A tyrosine on a beta strand, surrounded by hydrophobic side chains, marks the site on this target, a DUF1579 domain-containing protein from Sphingomonas. The binder is a nanobody of 120 residues. Every structure and outcome here comes from a prediction model, and real binding may differ.

Target sequence: MIRPTLRLALLPAALALAAAAHPPEIEQQLAFLAGDWTMAGKESQYRDNCTWFDDRSFIVCDTTDGRPGGHHSVAVLGWSKADGHFTYQQYDNSGRSRTERCYPNDRKGITCLGSLKTDEGFVETRSHIWPTPTGLGISQDRATNGGAFKEVGRVDYIRRR

Starting nanobody: EVQLVESGGGLVQAGGSLRLSCAASGFLYDDYLTTWYRQAPGKEREWVAAINIGGRTYYADSVKGRFTISRDNSKNTVYLQMNSLKPEDTAVYYCNVDERLFFGIDLEYWGQGTQVTVSS

The predicted pose of the binder on its target:
Amino acid sequence: MIRPTLRLALLPAALALAAAAHPPEIEQQLAFLAGDWTMAGKESQYRDNCTWFDDRSFIVCDTTDGRPGGHHSVAVLGWSKADGHFTYQQYDNSGRSRTERCYPNDRKGITCLGSLKTDEGFVETRSHIWPTPTGLGISQDRATNGGAFKEVGRVDYIRRR
Amino acid sequence: EVQLVESGGGLVQAGGSLRLSCAASGFLYDDYLTTWYRQAPGKEREWVAAINIGGRTYYADSVKGRFTISRDNSKNTVYLQMNSLKPEDTAVYYCNVDERLFFGIDLEYWGQGTQVTVSS
Repeated sequence: MIRPTLRLALLPAALALAAAAHPPEIEQQLAFLAGDWTMAGKESQYRDNCTWFDDRSFIVCDTTDGRPGGHHSVAVLGWSKADGHFTYQQYDNSGRSRTERCYPNDRKGITCLGSLKTDEGFVETRSHIWPTPTGLGISQDRATNGGAFKEVGRVDYIRRR
Repeated sequence: EVQLVESGGGLVQAGGSLRLSCAASGFLYDDYLTTWYRQAPGKEREWVAAINIGGRTYYADSVKGRFTISRDNSKNTVYLQMNSLKPEDTAVYYCNVDERLFFGIDLEYWGQGTQVTVSS
């Protein structure tokens, strides 16, 4: 047992998944998201208000781009007991929706996995959000047609005043 | 890599018309919002018109009724039809595209701009 790394590949995600079935750890893993956020460099334009949903292990984020026709969405990030991972679900003001599965990352944040079908092929996405000393870091990597992942974007959230 | 190329600018008499195009070179996936801005010398950049992915359009009061924004998804191109042009419409026109990524993060693309000059 002390050397489970020799065998923990059999169980590494499974042991992590079992631990994530505990409510306090789920809340601790999501708590960094709670806040009334804006985007560094675009403070007058973006707001993301993330709050707990009825203390049930979900964070609900109401994201607004204040420009005319700007993005407005609601996102729900929470634990899917049936699937053994976090789920990110987003619905926006253009009628689009998406669902991504998510996992804790090594920056004490969450990484979500998605995909896009495009005219030029298949794009895989990895989206990262994590706490920073000043707020949140958010980034996305993409891989096209099974190629290497490359970072395509990065922003920082700070708390709204 | 995606780049936006504006075209269709030029010199036109007051009352005339121009049609600007914003074409993406390379791949541009789920555009969320395409926006036209303009900037005259010595002035701040001005928001002009926008079209969202659902096709809904928005206009600044100064251009409403004279300008029409539209999109041809088959050509990955957004147009700005400018009618009844006035000397105050003289500016460099820029196309901006925001591709939604995750939470509030957008990947922004900007064109190099196209000059519109309206003579009296």

Numbering runs sequentially along each chain, with no antibody scheme. The tyrosine is target Y88, and CDR3 meets it with F102 and F103, while binder I105 lies against target I138 and V155. Around this greasy center, binder D98, E99 and E108 pair with target R67, R142 and K42. Each variant is compared with the parent, the best design up to that point.

## Variant 1: Y29->K

Y29->K, in CDR1, is predicted to be harmless. The tyrosine rests against target T118 and V123, whereas the lysine only grazes target D119 and forms no salt bridge. In this parent the ring's contacts seem dispensable. The parent stays.

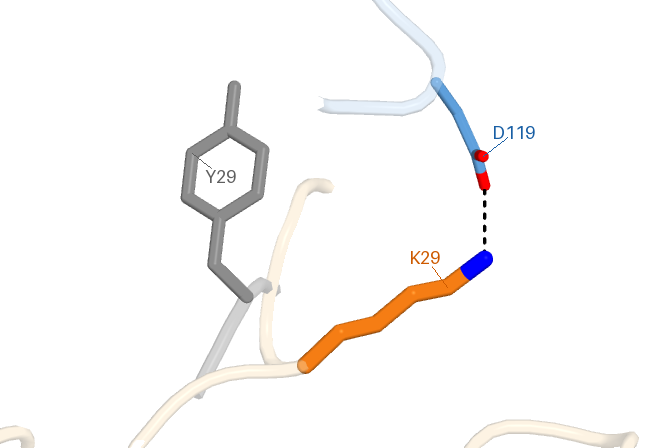
Y29->K near target D119, with the old binder laid onto the new pose, the old side chain gray, the new one orange and target residues blue. Throughout, dashed lines are the polar contacts of just the one model drawn; the text follows the consensus of the predictions, so the two can differ.

## Variant 2: Y32->W and R100->M

With Y32->W in CDR1 and R100->M in CDR3, the design ranks about level with the parent. Neither aromatic at 32 settles against the target. Methionine keeps the arginine's contact with target H71 and adds target Y46, suggesting that a positive charge is not needed here. Neither swap is kept.

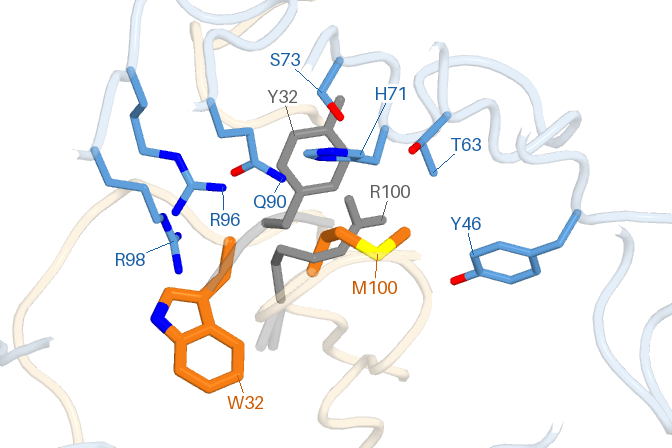
R100->M and Y32->W, with target Y46, H71, R96 and R98 among the residues drawn.

## Variant 3: Y32->F and I53->V

The predicted effect of Y32->F together with I53->V is neutral. Position 32 still finds no lasting partner. In CDR2, isoleucine only brushes target S94, while the smaller valine sits against both S94 and R96. That closer fit brings the pair no net gain, and the parent is unchanged.

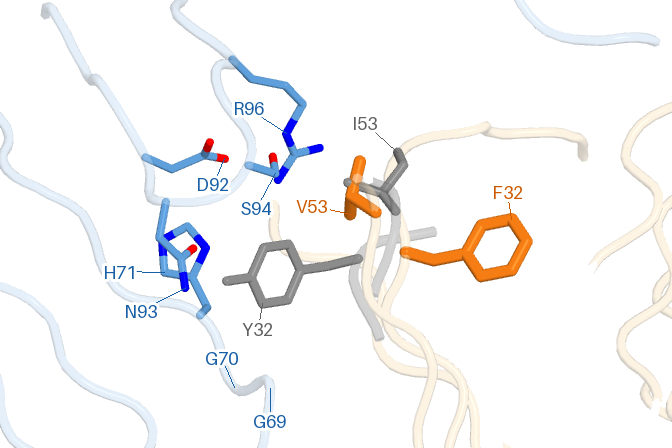
I53->V and Y32->F beside target H71, S94 and R96.

## Variant 4: F103->Y

Adding a hydroxyl through F103->Y is predicted to be harmless. Both rings lie against target C61, Y88 and I129. The backbone hydrogen bond to target Y88 goes, while binder D30 gains a salt bridge to target R98. The pocket appears to accept the hydroxyl without rewarding it, so phenylalanine remains.

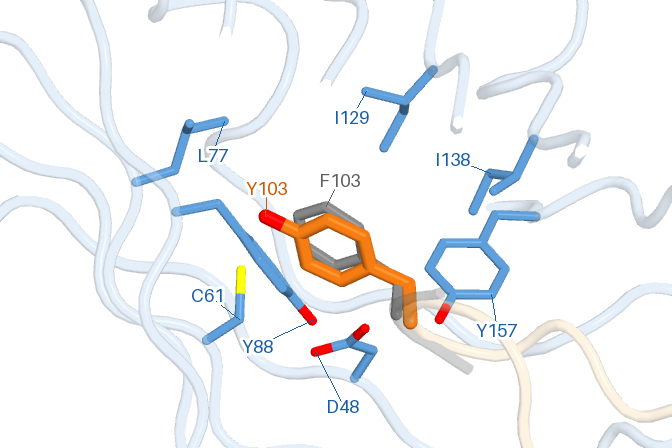
F103->Y among target C61, L77, Y88 and I129.

## Variant 5: Y32->I

Y32->I ranks neither better nor worse. Like the aromatics before it, isoleucine makes no persistent contact with the target. Exchanging one bulky hydrophobic group for another here seems to matter little, and the swap is dropped.

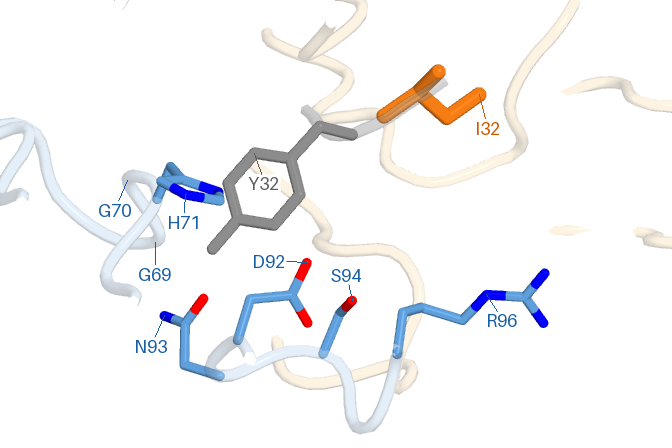
Y32->I near target G69, H71 and S94.

## Variant 6: D31->E

For D31->E in CDR1, the predicted effect is negligible. Aspartate is only just in touch with target R96, and glutamate bonds to it through the backbone, which makes no use of the longer acid. Binder D30 again pairs with target R98, and binder D98 is no longer close to the like charge of target D65. These favorable-looking shifts do not explain the flat result. The parent stands.

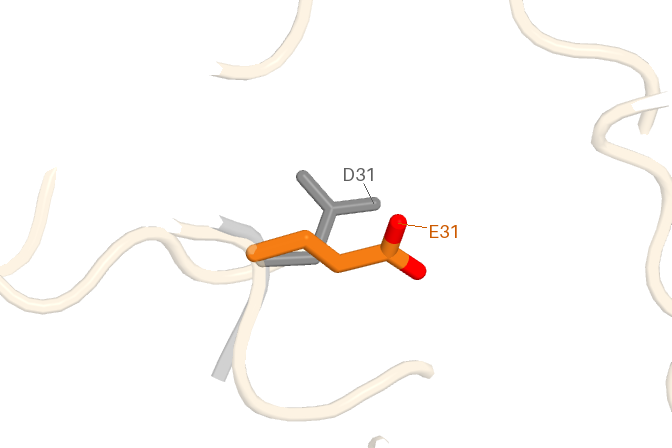
D31->E, with no target residue near enough to be drawn.

## Variant 7: L107->S

The CDR3 swap L107->S is predicted to be harmless. Leucine leans on the target's V152, and serine instead hydrogen bonds to that residue's backbone. CDR1 also picks up contacts with target R96, R98 and T125. A polar bond may be standing in for a hydrophobic contact, but with no net advantage leucine is retained.

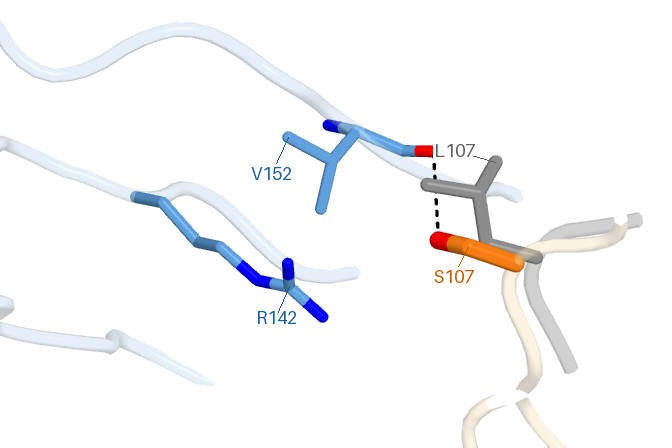
L107->S next to target R142 and V152.

## Variant 8: L33->N

L33->N leaves the ranking about where it was. This CDR1 leucine covers G69 in a target loop, while asparagine just skims nearby H71. Framework Y37 gains a hydrogen bond to target R67, which may offset the lost contact. The swap is not carried forward.

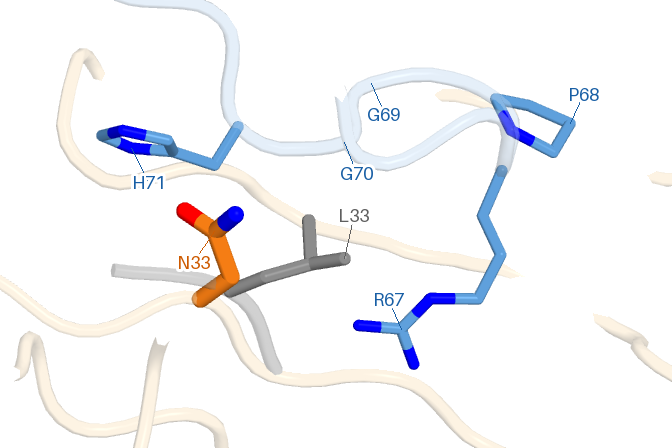
L33->N beside the target loop from R67 to H71.

## Variant 9: Y29->W and A50->I

Combining Y29->W with A50->I in CDR2 has no appreciable predicted effect. Tryptophan gives up the tyrosine's contacts with target T118 and V123 and finds no steady replacement, while isoleucine fills out alanine's glancing contact with target P68. Binder L33 leaves target G69, and binder D98 moves clear of target D65. Gains and losses may cancel, or all may be minor. The starting design is still the parent.

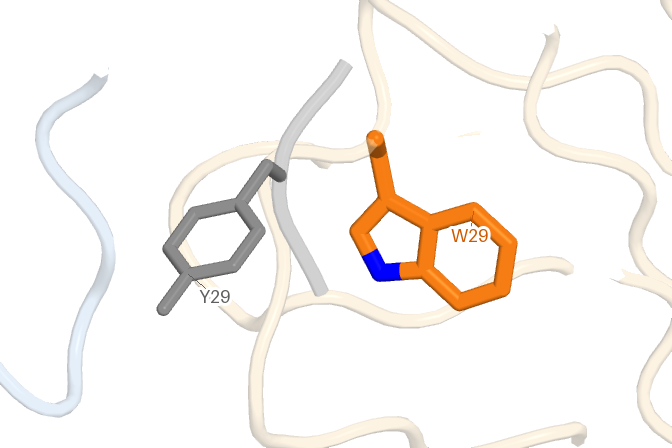
Y29->W, with the old binder laid onto the new pose and no target residue within drawing range.

## Variant 10: I105->L

I105->L, in CDR3, is predicted to be helpful. Leucine keeps the isoleucine's contacts with target I138, S139, G153 and V155 and extends to Q140 and R154. Binder R100 also gains a hydrogen bond to target S73. The two side chains are the same size, so the likely cause is shape: branching one carbon farther from the backbone seems to spread leucine better across these strands. This variant becomes the parent.

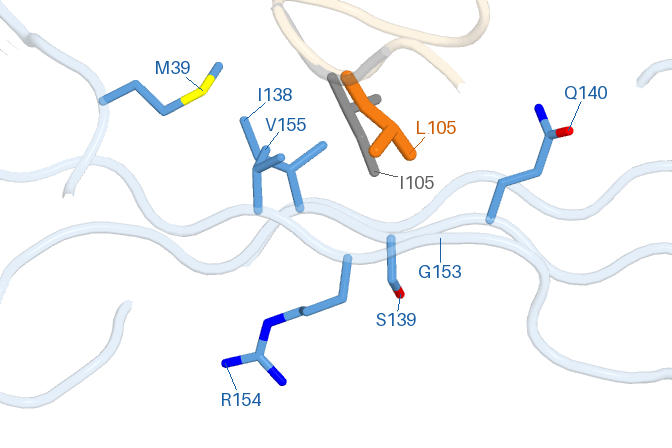
I105->L against target I138 to Q140 and G153 to V155.

## Variant 11: Y58->V and F103->L

Removing two aromatic rings, with Y58->V in CDR2 and F103->L, is predicted to be harmless. Valine meets target P68 and G69 just as tyrosine does. Leucine holds on to target C61 and Y88, including the backbone hydrogen bond, and trades I129 for I138. Elsewhere binder D30 pairs with target R98, while binder R100 and F102 lose target S73 and H128, respectively. Neither position seems to require a ring, but the parent stays.

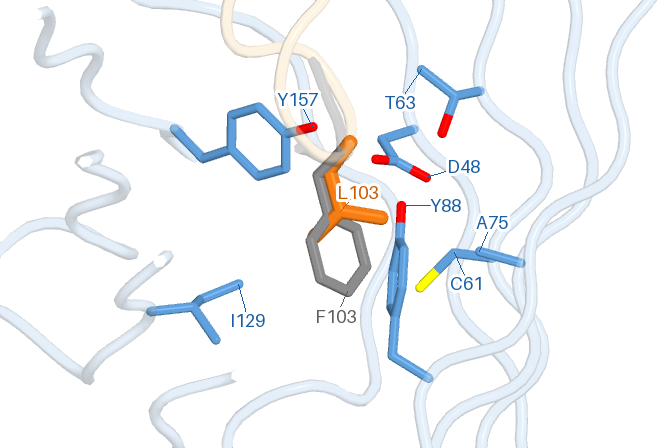
F103->L among target C61, A75, Y88 and I129.

## Variant 12: R100->N and D106->H

The CDR3 pair R100->N and D106->H ranks better than the parent. Asparagine stays against target H71 and hydrogen bonds to it, in place of the arginine's bond to target S73. Aspartate at 106 bonds to target Y46 but sits near the negative charge of target D65. Histidine removes that pairing, lies against target M39 and Y46, and hydrogen bonds to target K42. Binder D98 now bonds to target Y46, and binder F102 reaches target I138.

Relief of charge repulsion and a snugger polar fit are both plausible reasons, though neither swap can be credited alone. Both are carried forward.

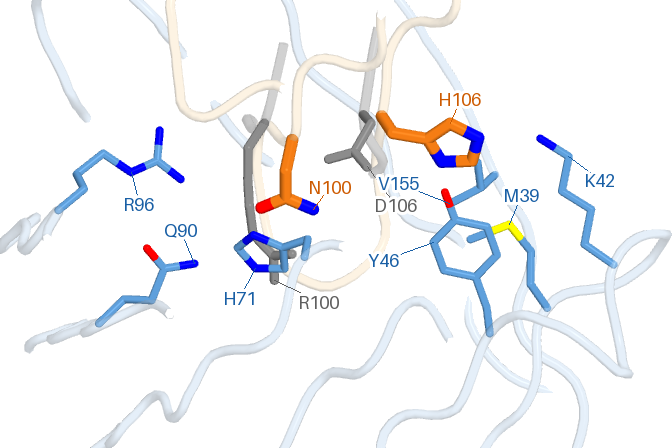
R100->N and D106->H with target M39, K42, Y46 and H71.

## Variant 13: G104->P and L107->V

Together, G104->P and L107->V are predicted to be harmful. Proline keeps the glycine's backbone hydrogen bond to target Y157 and adds side-chain contact with Y157 and I138. Valine loses target V152 and scarcely reaches G153. Although binder L101 picks up target V152, binder N100 and H106 lose their hydrogen bonds to target H71 and K42, and binder F102 slips off target I138.

Since serine is tolerated at 107 in the starting design, one might suspect that proline's rigid backbone strains the loop, but the swaps are not separated here. Both are discarded.

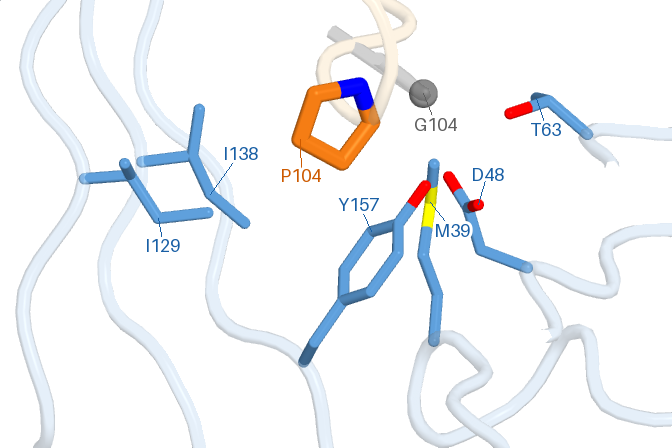
G104->P near target D48, I129, I138 and Y157.

## Variant 14: D31->Q and Y32->T

In CDR1, D31->Q with Y32->T has a positive predicted effect. In the current parent, D31 bonds to target H71 and S94 and forms a salt bridge with R96, but it also lies near the acidic target D92. Glutamine exchanges all of this for a backbone hydrogen bond to R96. Threonine nestles against target H71, whereas none of the larger residues tried at 32 finds a steady contact.

Farther off, binder D30 pairs with target R142, binder L33 meets target R67, and binder G104 bonds through its backbone to target D48. Contacts with target S94, G153 and K42 are lost from binder I53, L105 and H106. A smaller residue and one less negative charge may let CDR1 seat better, though their shares are unknown. This is the new parent.

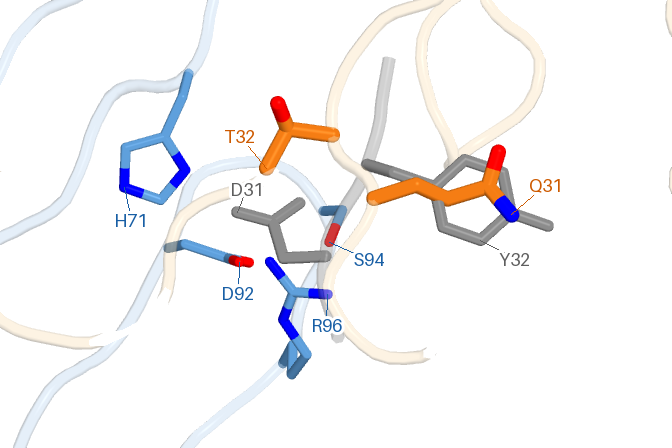
D31->Q and Y32->T beside target H71, D92, S94 and R96.

## Variant 15: Y29->L

Y29->L ranks worse. In this parent the tyrosine lies on target L116 and T118 and hydrogen bonds to the backbone of D119, while leucine holds no stable contact. Binder D30 loses its salt bridges to target R98 and R142, and new contacts from binder Q31, I53 and L107 apparently do not compensate. Lysine and tryptophan are tolerated here in the starting design, so the tyrosine may matter only once CDR1 is seated this way. It stays.

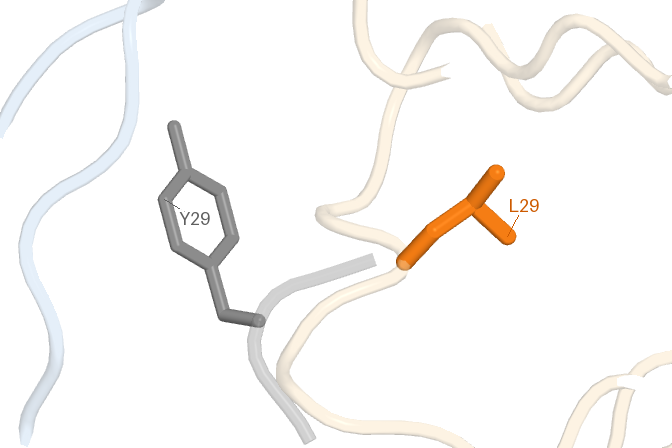
Y29->L, with the old binder laid onto the new pose and no target residue close enough to show.

## What the target wants

The best design is variant 14, carrying D31->Q, Y32->T, R100->N, I105->L and D106->H. It ranks far better than the start, and its interface is predicted with confidence.

Final nanobody: EVQLVESGGGLVQAGGSLRLSCAASGFLYDQTLTTWYRQAPGKEREWVAAINIGGRTYYADSVKGRFTISRDNSKNTVYLQMNSLKPEDTAVYYCNVDENLFFGLHLEYWGQGTQVTVSS

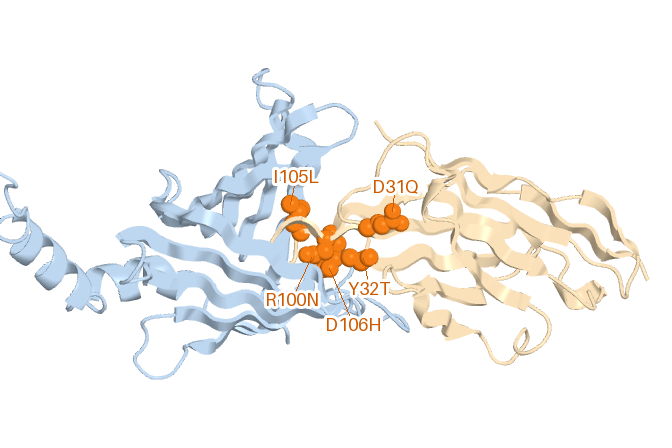
The final complex, with the target pale blue, the binder pale orange and the side chains that differ from the start as orange spheres.

The predictions favor a hydrophobic CDR3 tip on the target's strands. Binder F102 and F103 cover the patch around target Y88 and I129, with tyrosine or leucine also accepted at 103. F102 is never varied, so its importance is inferred from its contacts. Leucine is preferred to isoleucine at 105, over target I138 and V155.

Around that center, the predictions favor compact polar side chains, as pairs: N100 with H106, near target H71 and Y46, and Q31 with T32, near target R96 and H71. Binder acids remain where they meet target bases, with D30 at R98 and R142, D98 at R67, and E108 at K42. The improved designs shed the acids at 106 and 31, which sit near target D65 and D92.

With CDR1 arranged this way, the predictions favor keeping tyrosine at 29 over leucine. They also argue against combining proline at 104 with valine at 107, and give no reward for trading one bulky hydrophobic residue for another at 32.